A glycine flanked by two histidines lies on an exposed strand of 6-carboxy-5,6,7,8-tetrahydropterin synthase from Pseudomonadota, at the site addressed here by a 78-residue minibinder. All structures and binding effects described below are predicted by computation, and none has been measured in a laboratory.

Target sequence: MQFTVHQRFFFDAAHTLQREVEAAGSRRIHGHTYHAEISVAGPRDPETGMVIDLGHLRTRCAALREQLDHHLLDEVPGLGPATLENLCVFIATALADLRPAPSRVRVWREGVGDGCVLDL

Starting binder: GRLVTVNITFEPDPDFRPEVAEPVQKFFDNGRLTDEFDVGLSDDEIVAEIRRRYGEDAHPLFIDIALYVARQEIERAR

Backbone model:
């Protein structure tokens, strides 16, 4: 029997538009609310009844959120350009030591209406 | 010393949370901010100057934005 459990969080962050920077010598800074969903798939542990301890997953997600929330993403080490794809990779990399490891990372912007899914 | 000018436009999405947007937006006039920094300032000195001009409790996101832009303009001018 297989289950998928998840943890969501959101963060508000800003980033530059690279093309705008080059074109005008001035800086356009975009602010977005990002939502993230981290999924972990697997069987229940017969002793605990859990796929993964969701309290532990929540704590790990909270620490990760602090690296992103209220930040200019251009300055987040290891992220690269502030694309949805790179955010998915950043989050997956930060949580790769979990056991079971995440099976899916989704990042989306509700106000913009776009998103990205990274299947692992 | 020699000054660099920074010109910043801040464009939060409509759903950007007000508790983050408002502390940042208050320093912008119709979404725009213009300021000047001495080309000789270090990163720490830039942050200190931002806090002197905009308040010791300026929102961290605002500080990140202003520092990033100021640092980029200083490097370009050197």
């Amino acid at each position: 029997m297989q289950f998928t459990v998840h943890q969501r969080f959101f963060f508000d962050a800003a980033h530059t538009l690279q093309r705008e920077v080059e074109a005008a010598g001035s800086r356009r800074i975009h602010g977005h609310t990002y939502h993230a969903e981290i999924s972990v798939a697997g069987p229940r542990d017969p002793e605990t009844g859990m796929v993964i301890d969701l309290g532990h997953l929540r704590t790990r997600c909270a620490a990760l959120r602090e690296q992103l929330d209220h930040h200019l993403l251009d300055e987040v080490p290891g992220l690269g350009p502030a694309t949805l794809e790179n955010l998915c990779v950043f989050i997956a990399t930060a949580l790769a030591d979990l056991r079971p490891a995440p099976s899916r990372v989704r990042v989306w912007r509700e106000g913009v209406g776009d998103g990205c899914v990274l299947d692992l | 010393g020699r000054l660099v000018t920074v010109n910043i436009t801040f464009e939060p999405d409509p759903d950007f949370r007000p508790e983050v947007a408002e502390p940042v937006q208050k320093f912008f006039d119709n979404g725009r901010l213009t300021d000047e920094f001495d080309v000789g300032l270090s990163d720490d000195e830039i942050v200190a100057e931002i806090r002197r001009r905009y308040g010791e409790d300026a929102h961290p996101l605002f500080i990140d934005i202003a520092l990033y832009v100021a640092r980029q303009e200083i490097e370009r001018a050197r």

In the starting model, binder N7, T9, E11 and D13 form backbone hydrogen bonds along target R27, I29 and that glycine, G31. A binder loop places F16 and R17 beside target D12, and the third helix reaches target R27, I29 and the stretch from H70 to E75. Each round makes substitutions in the current lead, the best binder so far.

## Round 1: T9V/L61N

T9V/L61N scores far below the starting design and is dropped. Binder T9 pairs with the target strand, while L61, in the third helix, rests against target A14, H70, H71 and L72. A polar asparagine may suit that pocket poorly, but the variant cannot be placed reliably on the target, and neither substitution can be blamed alone.

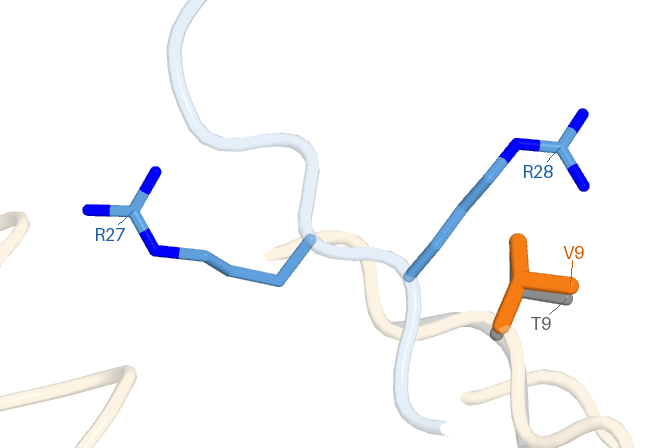
T9V beside target R27 and R28, with the old side chain in gray, the new one in orange and target residues in blue. In every panel, a dashed line is a polar contact in that particular model; some don't hold up in repeat predictions, and the text doesn't count them.

## Round 2: N7D/I8M

N7D/I8M, in the first strand, is predicted to strengthen binding and becomes the current lead. Binder D7 keeps the backbone bond to target R27 and adds a hydrogen bond to S26, which binder R32 now also reaches. Where I8 only grazes target R27 and I29, the longer, flexible methionine lies against both. Either gain could account for the improvement.

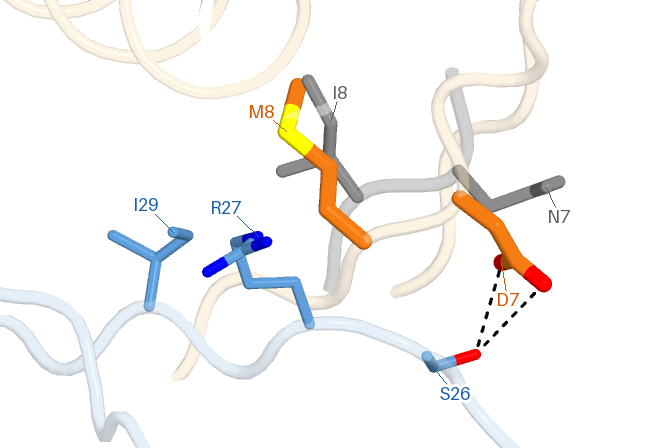
N7D/I8M with target S26, R27 and I29.

## Round 3: M8W/T9W

The double substitution M8W/T9W is computed to be unfavorable and is not kept. Binder W8 still meets target R27 and I29, and W9 adds contact with R28 while preserving the strand pairing. However, binder D7 loses its hold on target S26, suggesting that two bulky rings disturb the neighboring part of the strand.

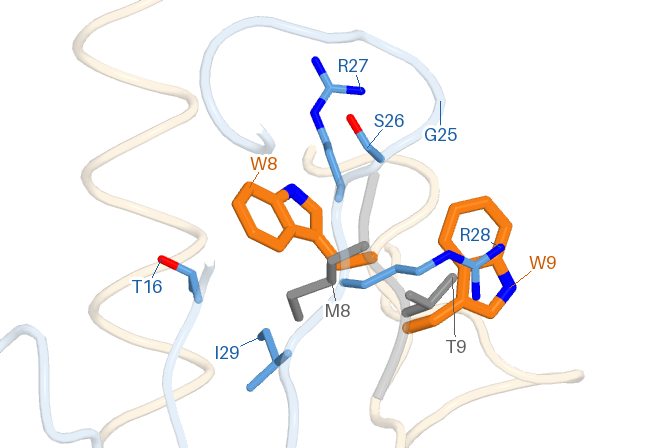
M8W/T9W with target T16 and the segment from G25 to I29.

## Round 4: T9S/F10Y

T9S/F10Y is predicted to weaken binding, so the current lead stands. Serine retains the backbone bonds to target R27 and I29, and tyrosine touches I29 as phenylalanine does. Elsewhere, binder D7 loses its hydrogen bond to target S26 and the loop contacts rearrange. The contacts at the substituted positions do not explain the decline.

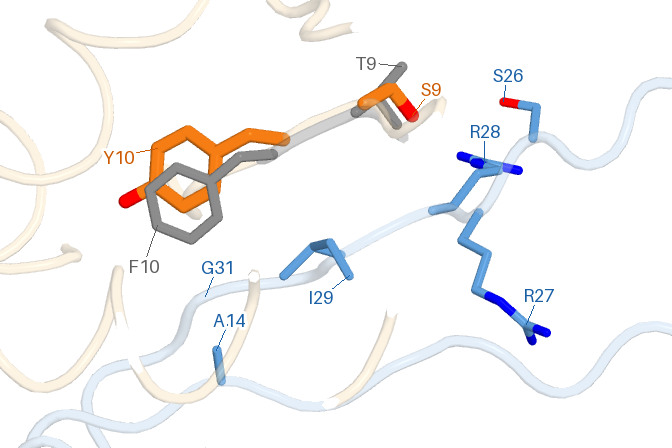
T9S/F10Y near target A14, R27, R28, I29 and G31.

## Round 5: F16Y/R32Y

F16Y/R32Y is predicted to be severely damaging and is discarded. In the current lead, F16 nestles among target D12, A13, G31 and H32, and R32, on the binder's second strand, hydrogen-bonds to target S26. The added hydroxyl at position 16 may not fit, or the arginine may be missed, but the variant yields no dependable binding geometry to inspect.

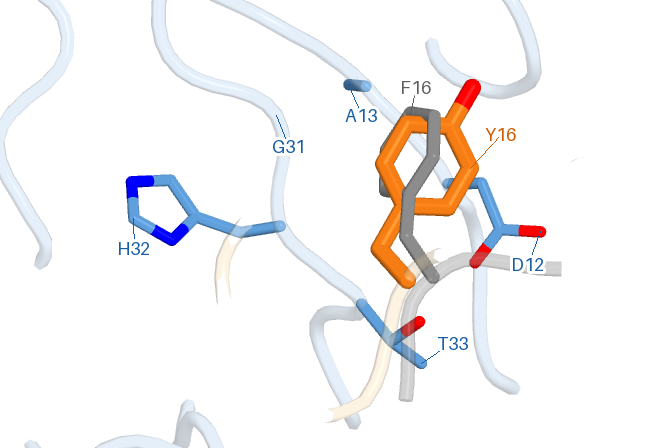
F16Y among target D12, A13, G31, H32 and T33.

## Round 6: D13F

D13F is predicted to be tolerated, with no clear gain, and is not adopted. This loop residue gives up its hydrogen bond to target H32 and lays a ring against H30 and H32, keeping its backbone bond to G31. Aromatic contact with the histidines may roughly compensate for the lost polar interaction.

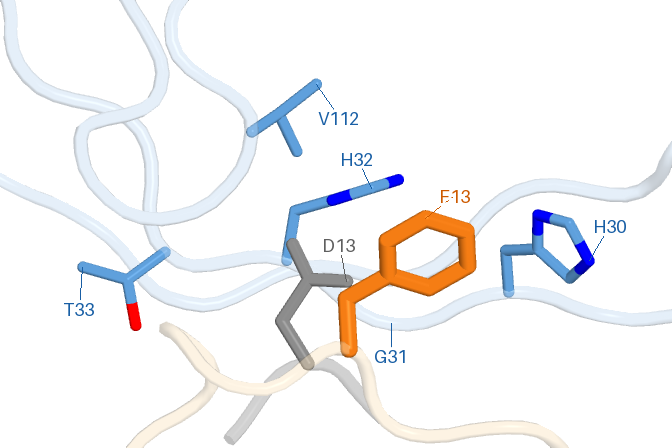
D13F beside target H30, G31, H32, T33 and V112.

## Round 7: F16L/R32G

With F16L/R32G, the binder scores below the current lead, which is retained. Leucine still reaches target D12, G31 and H32 but not A13, and glycine loses the arginine's bond to target S26. Poorer filling of the loop's pocket and a glycine-loosened second strand are both plausible causes.

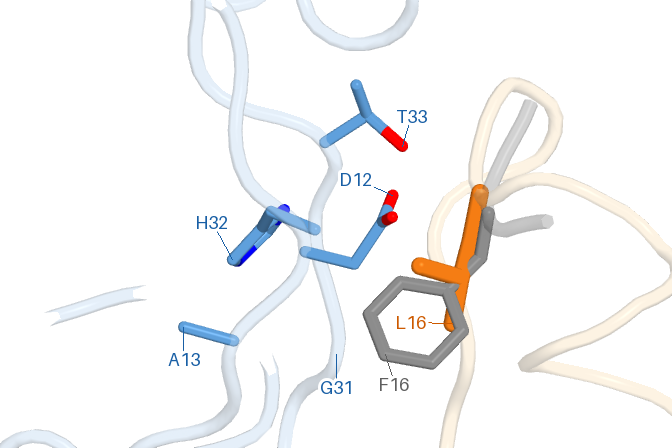
F16L with target D12, A13, G31, H32 and T33.

## Round 8: E11L/R71Q

E11L/R71Q is computed to be unfavorable and is set aside. It removes the salt bridges from binder E11 to target R28 and from binder R71, in the third helix, to target E75. Leucine preserves the strand pairing and lies against target R28 and H30, whereas glutamine finds no lasting partner. Lost charge pairing may contribute, though binder M8 also slips away from target R27 and I29.

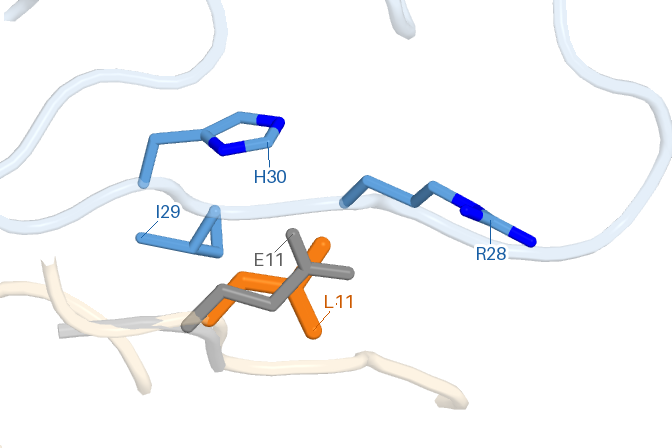
E11L alongside target R28, I29 and H30.

## Round 9: M8L/F16N

M8L/F16N is predicted to weaken binding greatly and is rejected. Leucine keeps the contacts of M8, but N16 only brushes target H32, G111 and V112. The binder shifts, losing backbone bonds to target G31 and T33. This pattern suggests that the phenylalanine ring anchors the loop, although the paired substitution leaves that unproven.

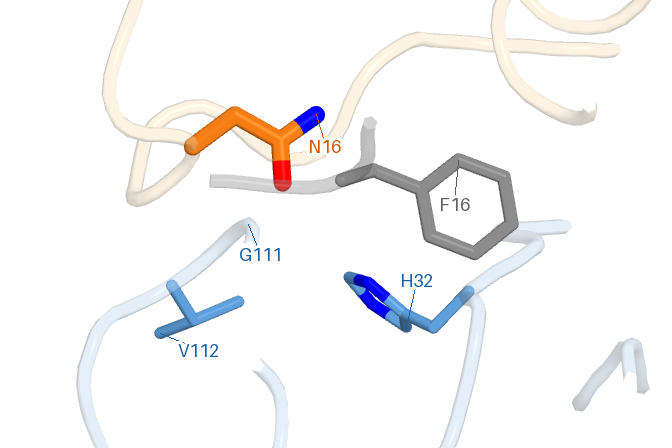
F16N near target H32, G111 and V112, with the old binder superimposed on the new pose.

## Round 10: F16L/I65G

F16L/I65G scores below the current lead and is not carried forward. Leucine again misses target A13, and glycine in the third helix gives up most of the contact that I65 makes with target I29. Both remove nonpolar surface, and glycine also tends to destabilize helices, so either could be responsible.

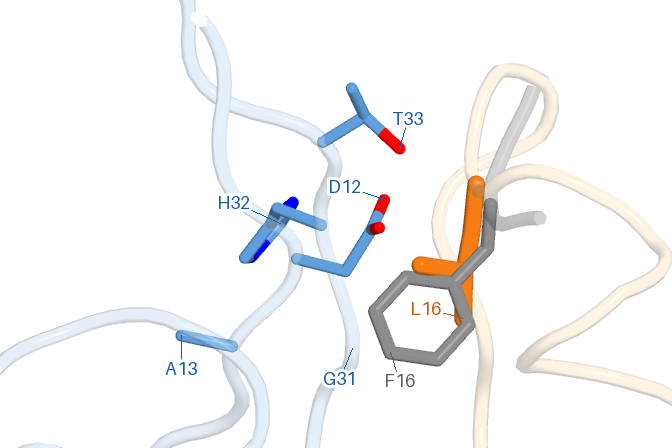
F16L shown with target D12, A13, G31, H32 and T33.

## Round 11: R17S

The loop substitution R17S is predicted to be advantageous and joins the current lead. The arginine touches target F10 and forms salt bridges with target D12 and D69, but it also sits near the positively charged target R65. Serine instead hydrogen-bonds to D12 through both backbone and side chain. Relief of repulsion and a compact polar fit may outweigh the lost salt bridges.

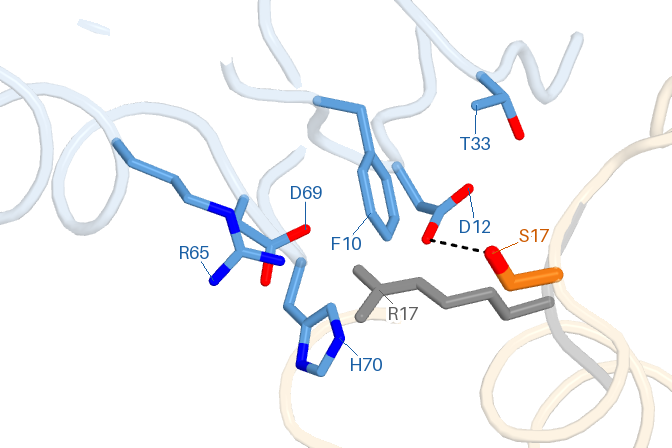
R17S with target F10, D12, T33, R65, D69 and H70.

## Round 12: M8F

M8F scores about level with the current lead, so methionine stays. By this stage binder M8 leans only on target R27, and phenylalanine does the same. The ring gains no further partner, which may be why it offers no advantage.

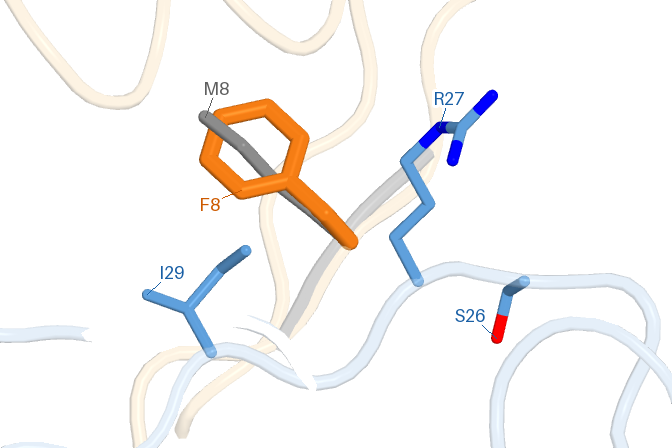
M8F next to target S26, R27 and I29.

## Round 13: R32M

On its own, R32M is computed to be strongly unfavorable, and arginine is kept. Binder R32 now makes only glancing contact with target S26, and methionine makes no consistent contact, so direct interactions do not explain so large an effect. Binder S17 loses its backbone bond to target D12, and binder V20 and V69 also lose contacts. The arginine may therefore support the binder's own shape or orientation.

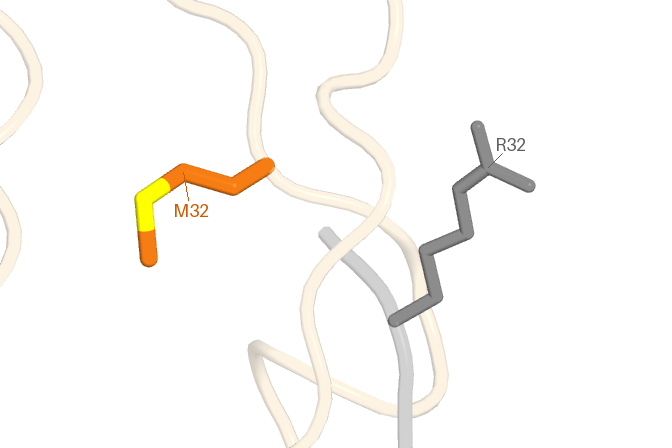
R32M with the old binder superimposed on the new pose and no target residue near enough to draw.

## Round 14: D15E

D15E is computed to be neutral, leaving the current lead unchanged. Either acidic residue at this loop position bonds through its backbone to target T33 and also hydrogen-bonds to the backbone of target G111. The extra methylene appears to be accommodated without benefit.

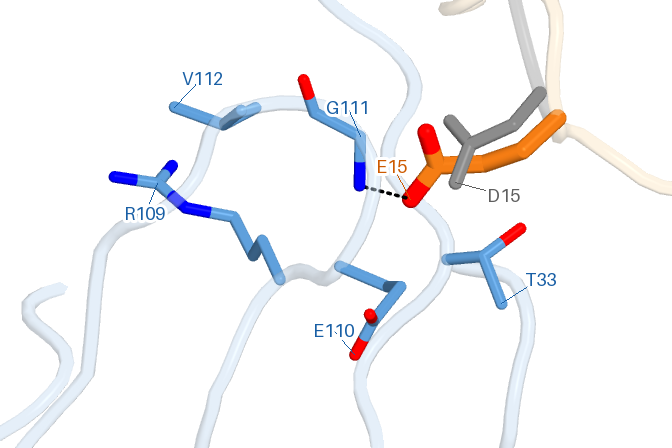
D15E near target T33, R109, E110, G111 and V112.

## Round 15: F10Y

F10Y alone is predicted to weaken binding and is not retained. Both rings rest on target I29, but binder S17 loses its backbone bond to target D12, and binder D64 its bond to the backbone of target L72. The hydroxyl may subtly alter how the binder sits, which could also have contributed in round 4.

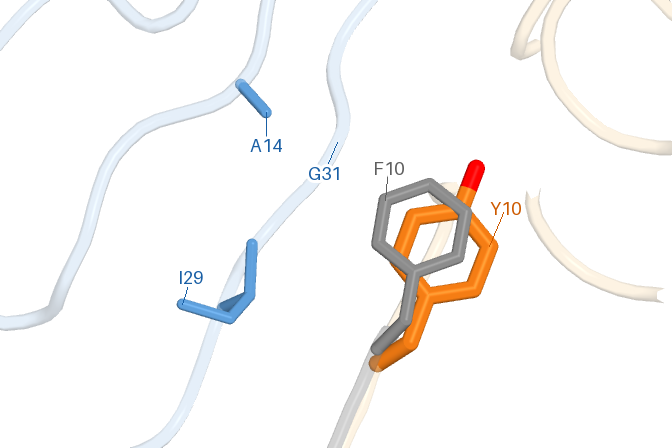
Binder F10Y with target A14, I29 and G31.

## Round 16: Y68H/R71Y

Y68H/R71Y, in the third helix, is computed to be favorable and becomes the current lead. Histidine loses the tyrosine's contact with target T16, stays against L72, D74 and E75, and adds a hydrogen bond to E75. Binder Y71 forfeits the salt bridge to that glutamate and has no stable target partner. The new hydrogen bond may be the benefit, but the two substitutions are not tested separately.

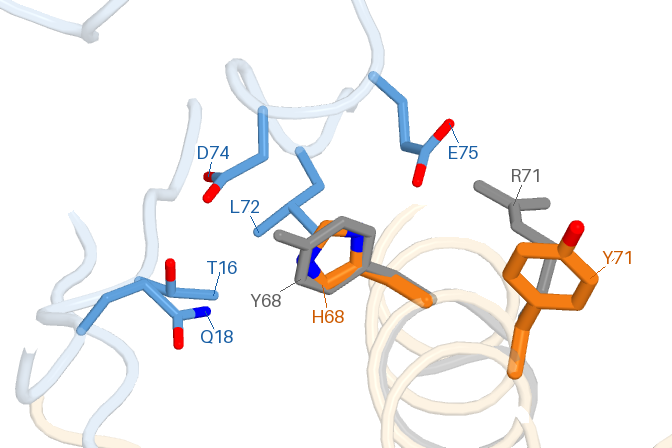
Y68H/R71Y with target T16, Q18, L72, D74 and E75.

## Round 17: E11M/E73D

E11M/E73D is predicted to be tolerated, without improvement, and is not adopted. Methionine loses the salt bridge to target R28 but lies along R28 and H30 with the strand pairing intact. In the third helix, the shorter D73 still pairs with target R27. Together with round 16, this suggests that neither salt bridge removed in round 8 is individually essential.

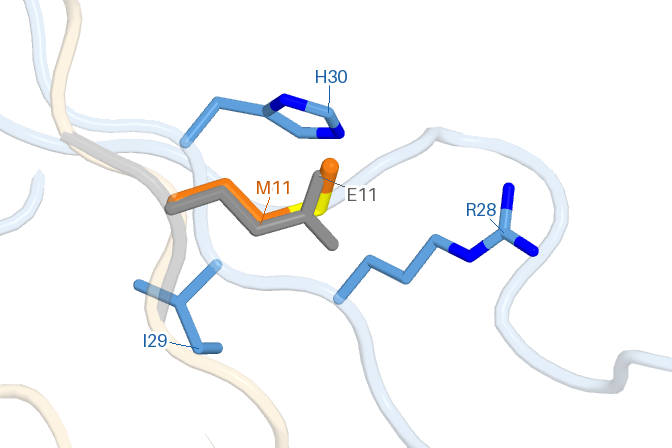
E11M beside target R28, I29 and H30.

## What the predictions favor

The best design overall is the one from round 16. It carries N7D/I8M/R17S/Y68H/R71Y and scores far above the starting binder.

Final binder: GRLVTVDMTFEPDPDFSPEVAEPVQKFFDNGRLTDEFDVGLSDDEIVAEIRRRYGEDAHPLFIDIALHVAYQEIERAR

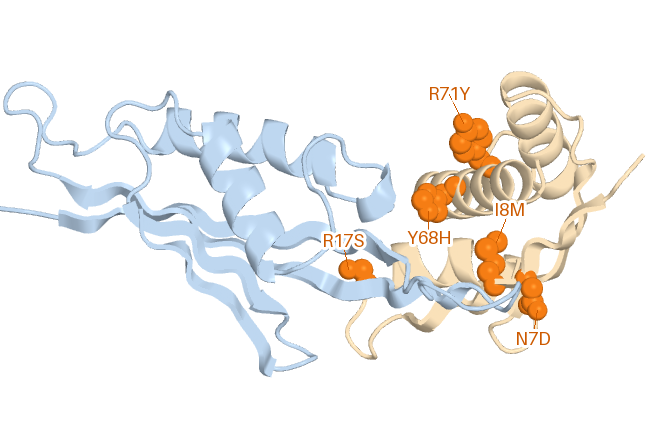
The whole final complex, with the target in pale blue, the binder in pale orange and side chains that differ from the start as orange spheres.

The predictions favor a binder that pairs its backbone with target R27, I29 and G31 through positions 7, 9, 11 and 13. Along that strand, the preferred combination is aspartate at 7 for target S26, methionine or phenylalanine at 8 for R27, threonine at 9, and phenylalanine at 10 for I29. Binder positions 11 and 13 are more permissive, accepting methionine and phenylalanine, respectively, in place of their acids.

In the binder's loop, the models favor phenylalanine at 16 against target G31 and H32, a small hydrogen-bonding serine at 17 for target D12, and either acidic residue at 15. In the third helix, they favor keeping nonpolar L61 and I65, with an acid at 73 facing target R27 and histidine at 68, accompanied by Y71, facing target E75.

The clearest things to avoid are tyrosine at binder position 10 and the loss of binder R32, despite its scant contact with the target. Variants that replace F16, put tryptophans at 8 and 9, or strip nonpolar bulk from 61 or 65 are also predicted to bind more weakly, though that evidence comes entirely from paired substitutions.